# A minibinder against a bacterial RNA polymerase sigma factor

The starting design is a 64-residue, two-helix minibinder modelled against a bacterial RNA polymerase sigma factor.

Target sequence: MKIRSPEIQPEFIAALQRQDAKAFEKLFALYSGLVYSIAFSSLADRMLAEDILQEVFLKAYHALPRFTGTRLSPWLGRIAHNTCIDLLRQQKKSPTVVAKPIEELHLSATEQVPDELPDMMNALSATEKEVLVLKKIEGLSYAEISEITGLAEGTLRNLLVKVIRSLQGVAGEQRL

Starting binder: SIIKPLLLYFRFMYLQGRLSFNYEKYKKNGGSSFFLKIIKKVAKEYKKVNKELKKVIKELKEEE

Predicted complex (target, then binder):
């Protein structure tokens, strides 16, 4: 199964440029997952990720009349990426709030994970996590990730190779 | 290999975050059908990933 940016219809883009409320609601439904994944990768704080989501879509709303591109996902991704950078410059570490919506939705929780998994996650830089998530979870092309992050495609490929090798090396050491 | 369990763990944590966010919006907006649709889609993925994650954790424990 492939995960790609939705095909963009000119009528939809025109409605967004006019700041139509229903078009904007559709934009949120289509792209809030992408924006959330960028924010969560950078911050590892669910409350701050929610604040970033709201700020990104507010910025997008005001910027849409001037949107001139053909691809919304890299455009929104760039706004999300830059918003996270700006937030990190302005703030010290925020407290993490634990939400319990899983129990209210009658969904089972996973058993305790091995400590290695959270430790490996926390060892990755924000950039490394963002690129890993955009490539492996969101299924974006290196060209799209390049537009979002500002990093060259070759840099992104090399970074992922290094990340994967590093994670495999840590797993090997733990098995000695 | 540890890569598959790590990617599943990341996806699991990501999906939990999406559920939490959309559920809070659902409650704040009087049970909006818009957020409910998103919650249903994300919950379906969460169940699949959680089942896979439980399986690979069990396999890791058995290799010890």
């Amino acid at each position: 199964m492939k995960i790609r940016s939705p095909e963009i219809q000119p009528e939809f883009i025109a409605a967004l440029q006019r700041q139509d409320a229903k078009a904007f609601e559709k934009l949120f439904a289509l792209y809030s997952g992408l924006v959330y994944s960028i924010a969560f990768s950078s911050l590892a704080d669910r409350m701050l990720a929610e604040d970033i989501l709201q700020e990104v879509f507010l910025k997008a709303y005001h910027a849409l009349p001037r949107f001139t591109g053909t691809r919304l996902s890299p455009w929104l991704g760039r706004i999300a990426h830059n918003t996270c950078i700006d937030l990190l410059r302005q703030q010290k570490k925020s407290p993490t709030v634990v939400a319990k919506p899983i129990e209210e939705l009658h969904l089972s929780a996973t058993e305790q994970v091995p400590d290695e998994l959270p430790d490996m996650m926390n060892a990755l830089s924000a950039t490394e996590k963002e690129v890993l998530v955009l490539k492996k979870i969101e299924g974006l092309s290196y060209a799209e990730i390049s537009e979002i992050t500002g990093l060259a495609e070759g840099t992104l490929r090399n970074l992922l190779v290094k990340v994967i090798r590093s994670l495999q090396g840590v797993a090997g050491e733990q098995r000695l | 290999s540890i890569i598959k369990p790590l990617l599943l763990y990341f996806r699991f944590m990501y999906l939990q975050g999406r559920l939490s966010f959309n559920y809070e919006k659902y409650k704040k907006n009087g049970g909006s059908s818009f957020f409910l649709k998103i919650i249903k889609k994300v919950a379906k993925e969460y169940k699949k990933v959680n089942k896979e994650l439980k399986k690979v954790i069990k396999e890791l424990k058995e290799e010890e």

Along helix 1, binder Leu6, Tyr9 and Phe10 lie on a hydrophobic surface that includes target Phe40, Leu117, Met121 and Val133. Helix 2 runs from target Phe28 toward Val113. All structures and outcomes here are predictions, with no binding measurements behind them. Each round starts from the best design so far, called the parent sequence.

## The middle of helix 1

Round 1 makes the replacement Y9W, where the tyrosine touches target Val113, Leu117, Pro118 and Met121. For predicted binding, Y9W is beneficial, and it is kept. Tryptophan retains these neighbours and adds target Val97, so its larger ring probably covers the hydrophobic patch more fully.

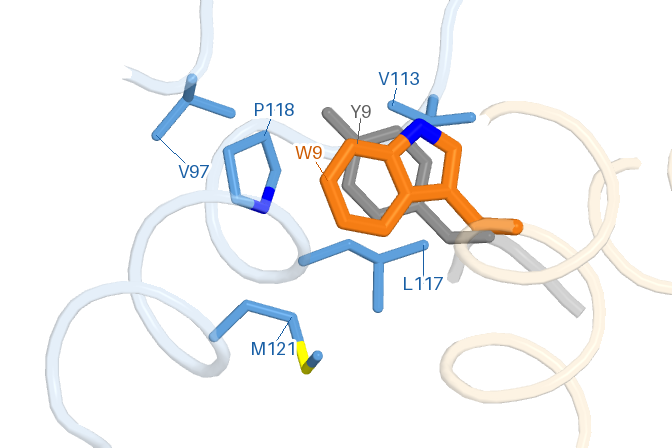
Y9W with target Val97, Val113, Leu117, Pro118 and Met121, showing the old side chain in gray, the new in orange and target residues in blue. Only one of the repeated predictions is pictured each time, with dashes for its possible hydrogen bonds; the discussion ignores those that don't recur across predictions.

Round 2 tries R18F, replacing an arginine that rests against target Gly33 and Tyr36. In this model, the binder appears far better at binding, and R18F carries forward. Phenylalanine keeps both partners and also reaches target Ser32. Glycine leaves the target helix's backbone exposed, which may suit a flat ring better than a flexible, charged chain.

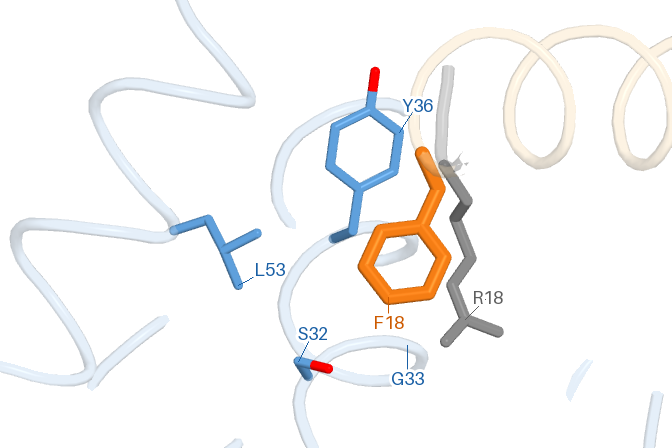
R18F with target Ser32, Gly33, Tyr36 and Leu53.

Round 3 combines R11E and M13E. Binder Arg11 touches target Ile137, and binder Met13 touches target Phe40. The modelled variant is seemingly a stronger binder and becomes the parent sequence. Those contacts survive, while Glu11 adds a hydrogen bond to the backbone of target Met1 and Glu13 a salt bridge to target Arg46. Either could explain the gain, since neither replacement is tested alone.

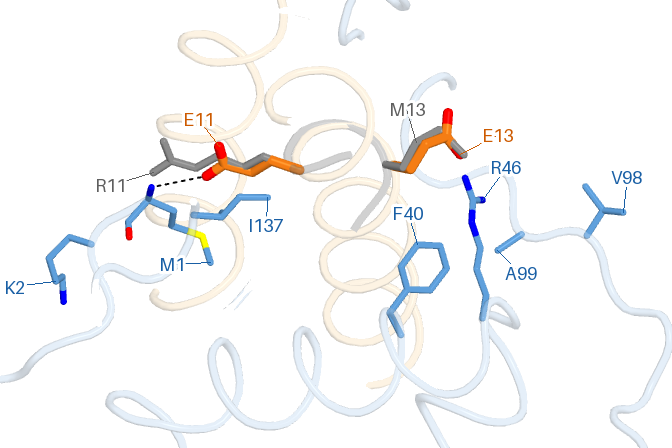
R11E and M13E with target Met1, Phe40, Arg46 and Ile137.

Round 4 tests Y14I. The tyrosine contacts target Tyr36, Ser37, Phe40 and Ile137 and hydrogen-bonds to Glu138. Calculations indicate that Y14I favors complex formation, and it is retained. Isoleucine keeps only target Tyr36, Ser37 and Phe40, but binder Phe10 now reaches target Ile137 and binder Gln16 hydrogen-bonds to target Arg46. The smaller side chain may let its neighbours settle closer.

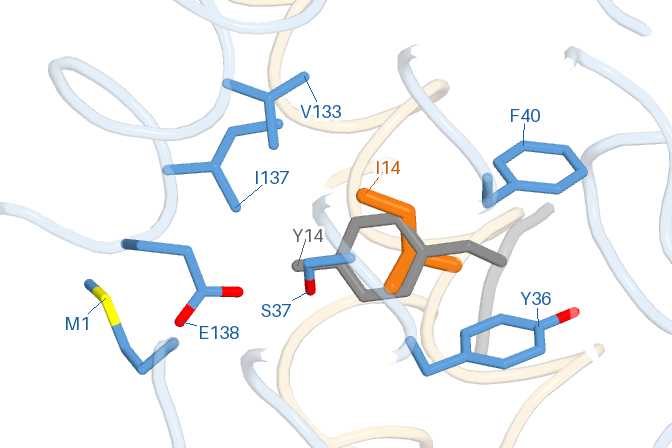
Y14I with target Tyr36, Ser37, Phe40, Ile137 and Glu138.

Round 5 makes F12N, replacing a ring that leans on target Thr110. Introduced into the parent sequence, it produces no net change in predicted binding and is not kept. Asparagine finds no lasting partner, suggesting that the ring's contact contributes little.

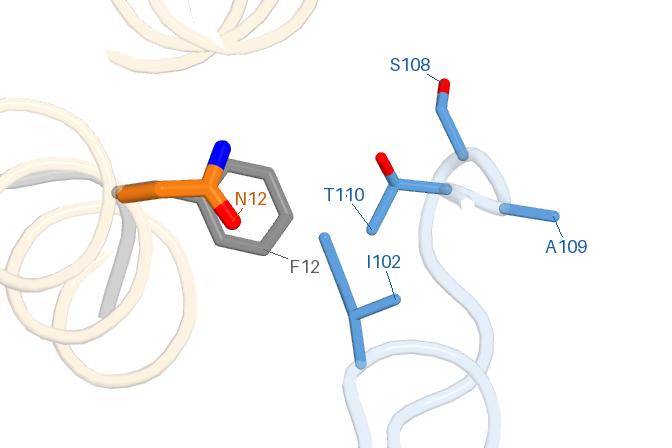
F12N with target Ile102, Ser108, Ala109 and Thr110.

## Around target Phe28, Phe40 and Arg46

Round 6 tries I38M on helix 2, where the isoleucine meets target Phe28 and Ala29. For computed binding, the replacement is inconsequential, so the parent sequence stands. Methionine keeps only Ala29, while binder Phe35 picks up target Phe28, perhaps compensating.

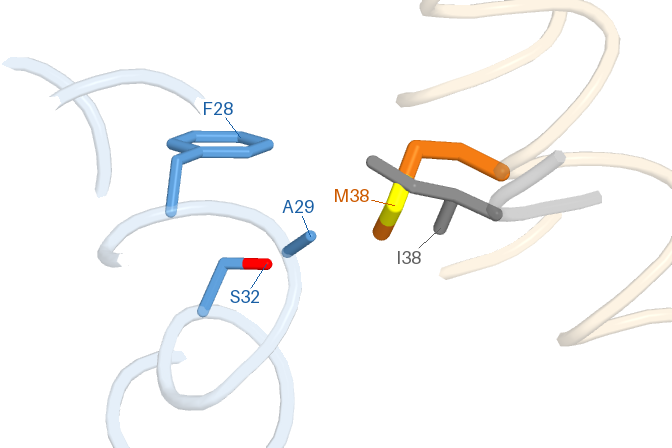
I38M with target Phe28, Ala29 and Ser32.

Round 7 tests Q16E at a glutamine that lies against target Arg46 and hydrogen-bonds to it. In the model, the binder appears no better or worse, and Gln16 stays. Glutamate forms a salt bridge with the same arginine. The cost of drawing a charge out of water may offset the added attraction.

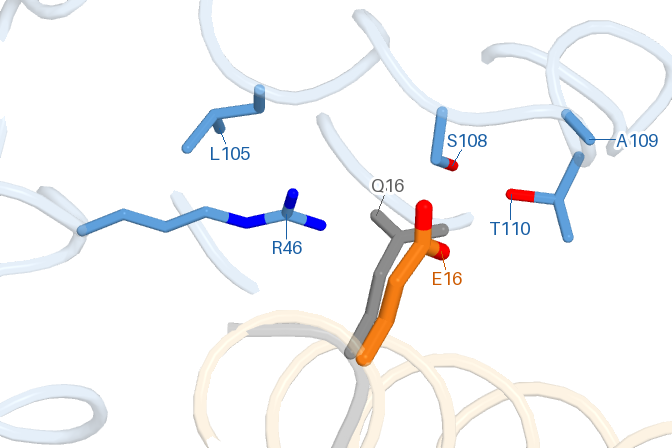
Q16E with target Arg46, Leu105 and Ser108.

Round 8 pairs P5A with F21Y. Binder Pro5 grazes target Leu117, while binder Phe21 contacts target Phe28, Glu50, Leu53 and Gln54. The modelled variant seems no different as a binder and is set aside. Alanine remains a marginal contact, and tyrosine keeps only target Glu50 and Leu53. New hydrogen bonds from helix 2 to the target backbone may balance the losses.

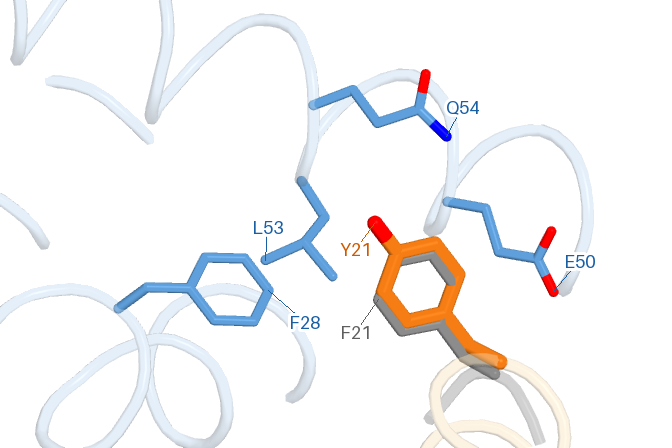
F21Y with target Phe28, Glu50, Leu53 and Gln54.

Round 9 makes F10Y, at a ring surrounded by target Phe40, Ser41, Met121, Val133 and Ile137. Calculations find it neutral toward complex formation, so Phe10 remains. Tyrosine has the same neighbours, suggesting that the site accommodates a hydroxyl without rewarding it.

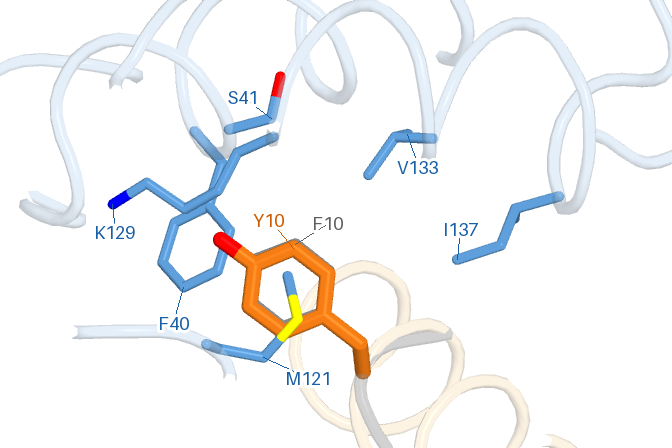
F10Y with target Phe40, Ser41, Met121, Val133 and Ile137.

Round 10 combines F18K and I38L. Binder Phe18 covers target Ser32, Gly33 and Tyr36, and binder Ile38 meets target Phe28 and Ala29. Together the replacements produce a large loss in predicted binding and are discarded. Leucine preserves the isoleucine's contacts, whereas lysine loses target Ser32 and gains a salt bridge to target Glu138. Given round 2, losing the ring is the likelier cause, though this pairing does not isolate it.

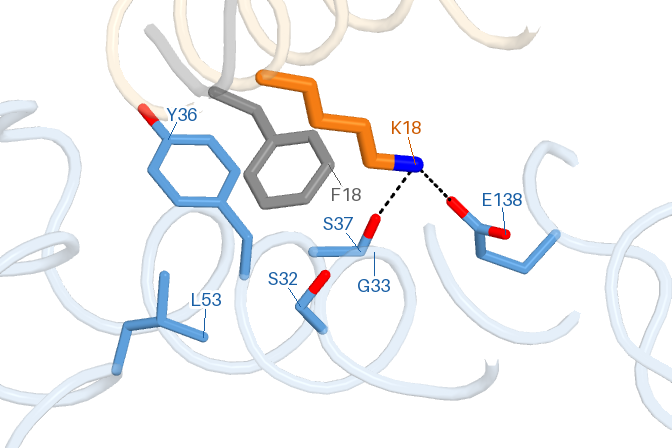
F18K with target Ser32, Gly33, Tyr36 and Glu138.

## Helix 2 and the binder's tail

Round 11 tries E64Q at the terminal glutamate, which has no persistent target contact. The replacement is inconsequential for predicted binding and is not adopted. Glutamine is equally unengaged, so the charge here probably matters little.

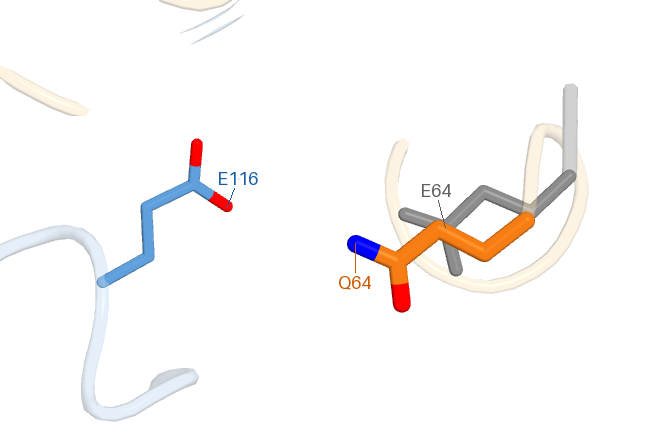
E64Q with target Glu116.

Round 12 tests K54M, where the lysine just brushes target Ala109. In the model, this leaves binding no better or worse, and the parent sequence is unchanged. Methionine skims target Thr110 instead, probably burying too little surface to help.

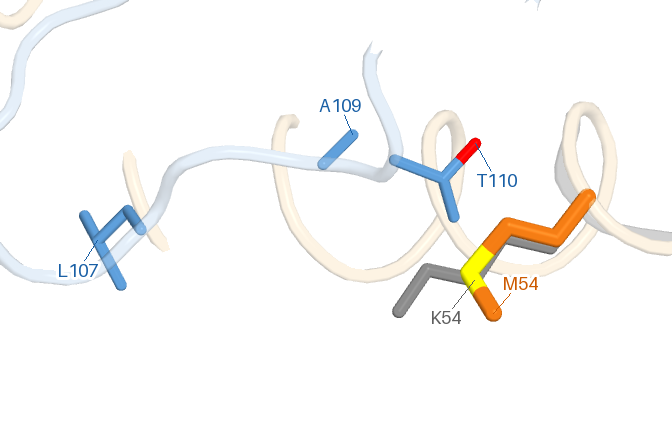
K54M with target Leu107, Ala109 and Thr110.

Round 13 makes E45Q at a glutamate without a regular target partner. The modelled variant seems to bind much as before and is not kept. Glutamine only grazes target Met1, consistent with a position at the edge of the interface.

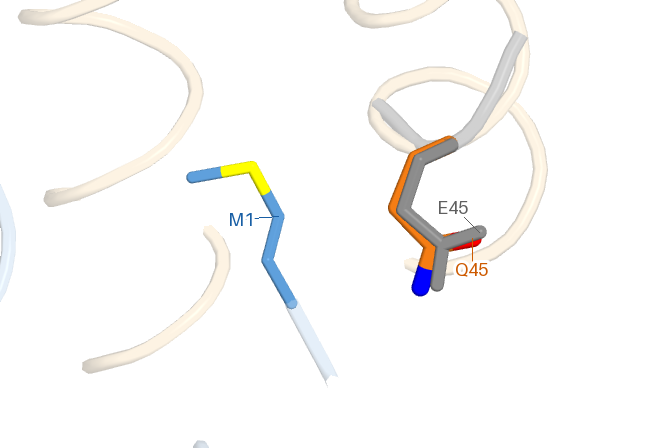
E45Q with target Met1.

## Polar positions on helix 1

Round 14 tries Q16I, at the glutamine that hydrogen-bonds to target Arg46. Calculations indicate that it strongly disfavors complex formation, and it is rejected. Isoleucine loses the arginine and makes only glancing contact with target Leu105, while binder Trp9 loses target Met121. Since glutamate is tolerated here, the position appears to need a polar partner for target Arg46.

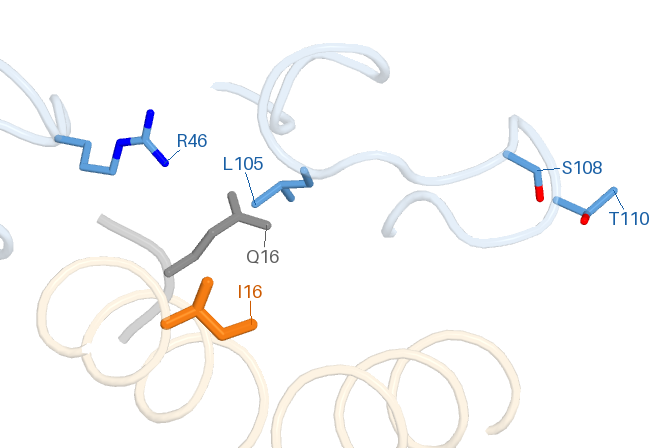
Q16I with target Arg46, Leu105, Ser108 and Thr110.

Round 15 tests E11P. The glutamate touches target Ile137 and hydrogen-bonds to the backbone of target Met1. Introduced into the parent sequence, E11P produces a large loss in predicted binding and is dropped. The variant cannot be placed reliably on the target, so its contacts are unknown. Proline lacks a backbone amide hydrogen and plausibly distorts the middle of helix 1.

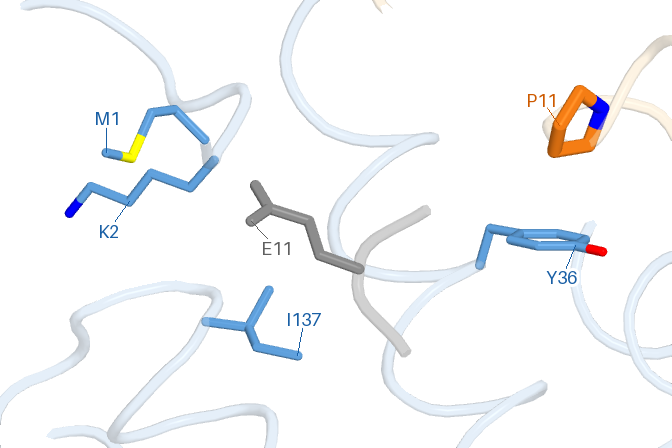
E11P, laid onto the parent sequence's pose, with target Met1, Lys2, Tyr36 and Ile137.

Round 16 makes Y23F, at a tyrosine with no stable target contact in the parent sequence. For computed binding it is inconsequential, and Tyr23 stays. Phenylalanine finds no steady partner either, so the hydroxyl seems dispensable.

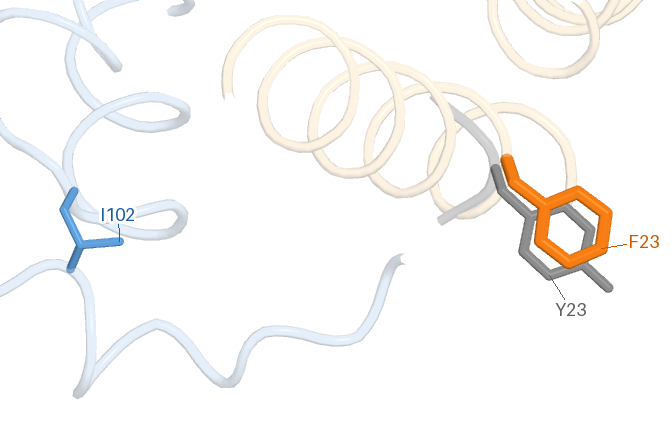
Y23F with target Ile102.

## The whole interface

The best design is the one from round 4, carrying Y9W, R11E, M13E, Y14I and R18F. It is predicted to bind far better than the start, and its interface is modelled with confidence.

Final binder: SIIKPLLLWFEFEILQGFLSFNYEKYKKNGGSSFFLKIIKKVAKEYKKVNKELKKVIKELKEEE

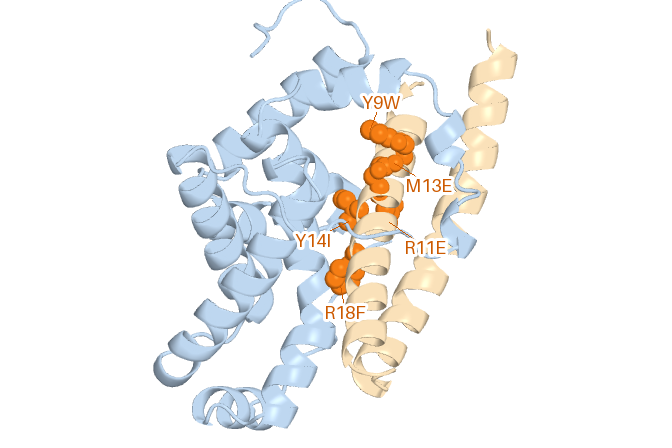
The final complex, with the target pale blue, the binder pale orange and side chains that differ from the start as orange spheres.

The predictions favor an interface carried by the hydrophobic face of helix 1. Binder Ile2, Ile3, Leu6 and Leu7 supply aliphatic packing. Position 9 prefers tryptophan to tyrosine against target Leu117 and Met121, and position 10 accepts phenylalanine or tyrosine. Position 14 prefers compact isoleucine to tyrosine, while position 18 does best with an aromatic ring over target Gly33 and Tyr36.

Beside this face, the predictions favor glutamine or glutamate at binder position 16 for target Arg46, along with the jointly tested glutamates at 11 and 13. They argue against isoleucine at 16, proline at 11 and, probably, a positive charge at 18. The peripheral replacements tried at binder positions 12, 23, 45, 54 and 64 offer no predicted gain.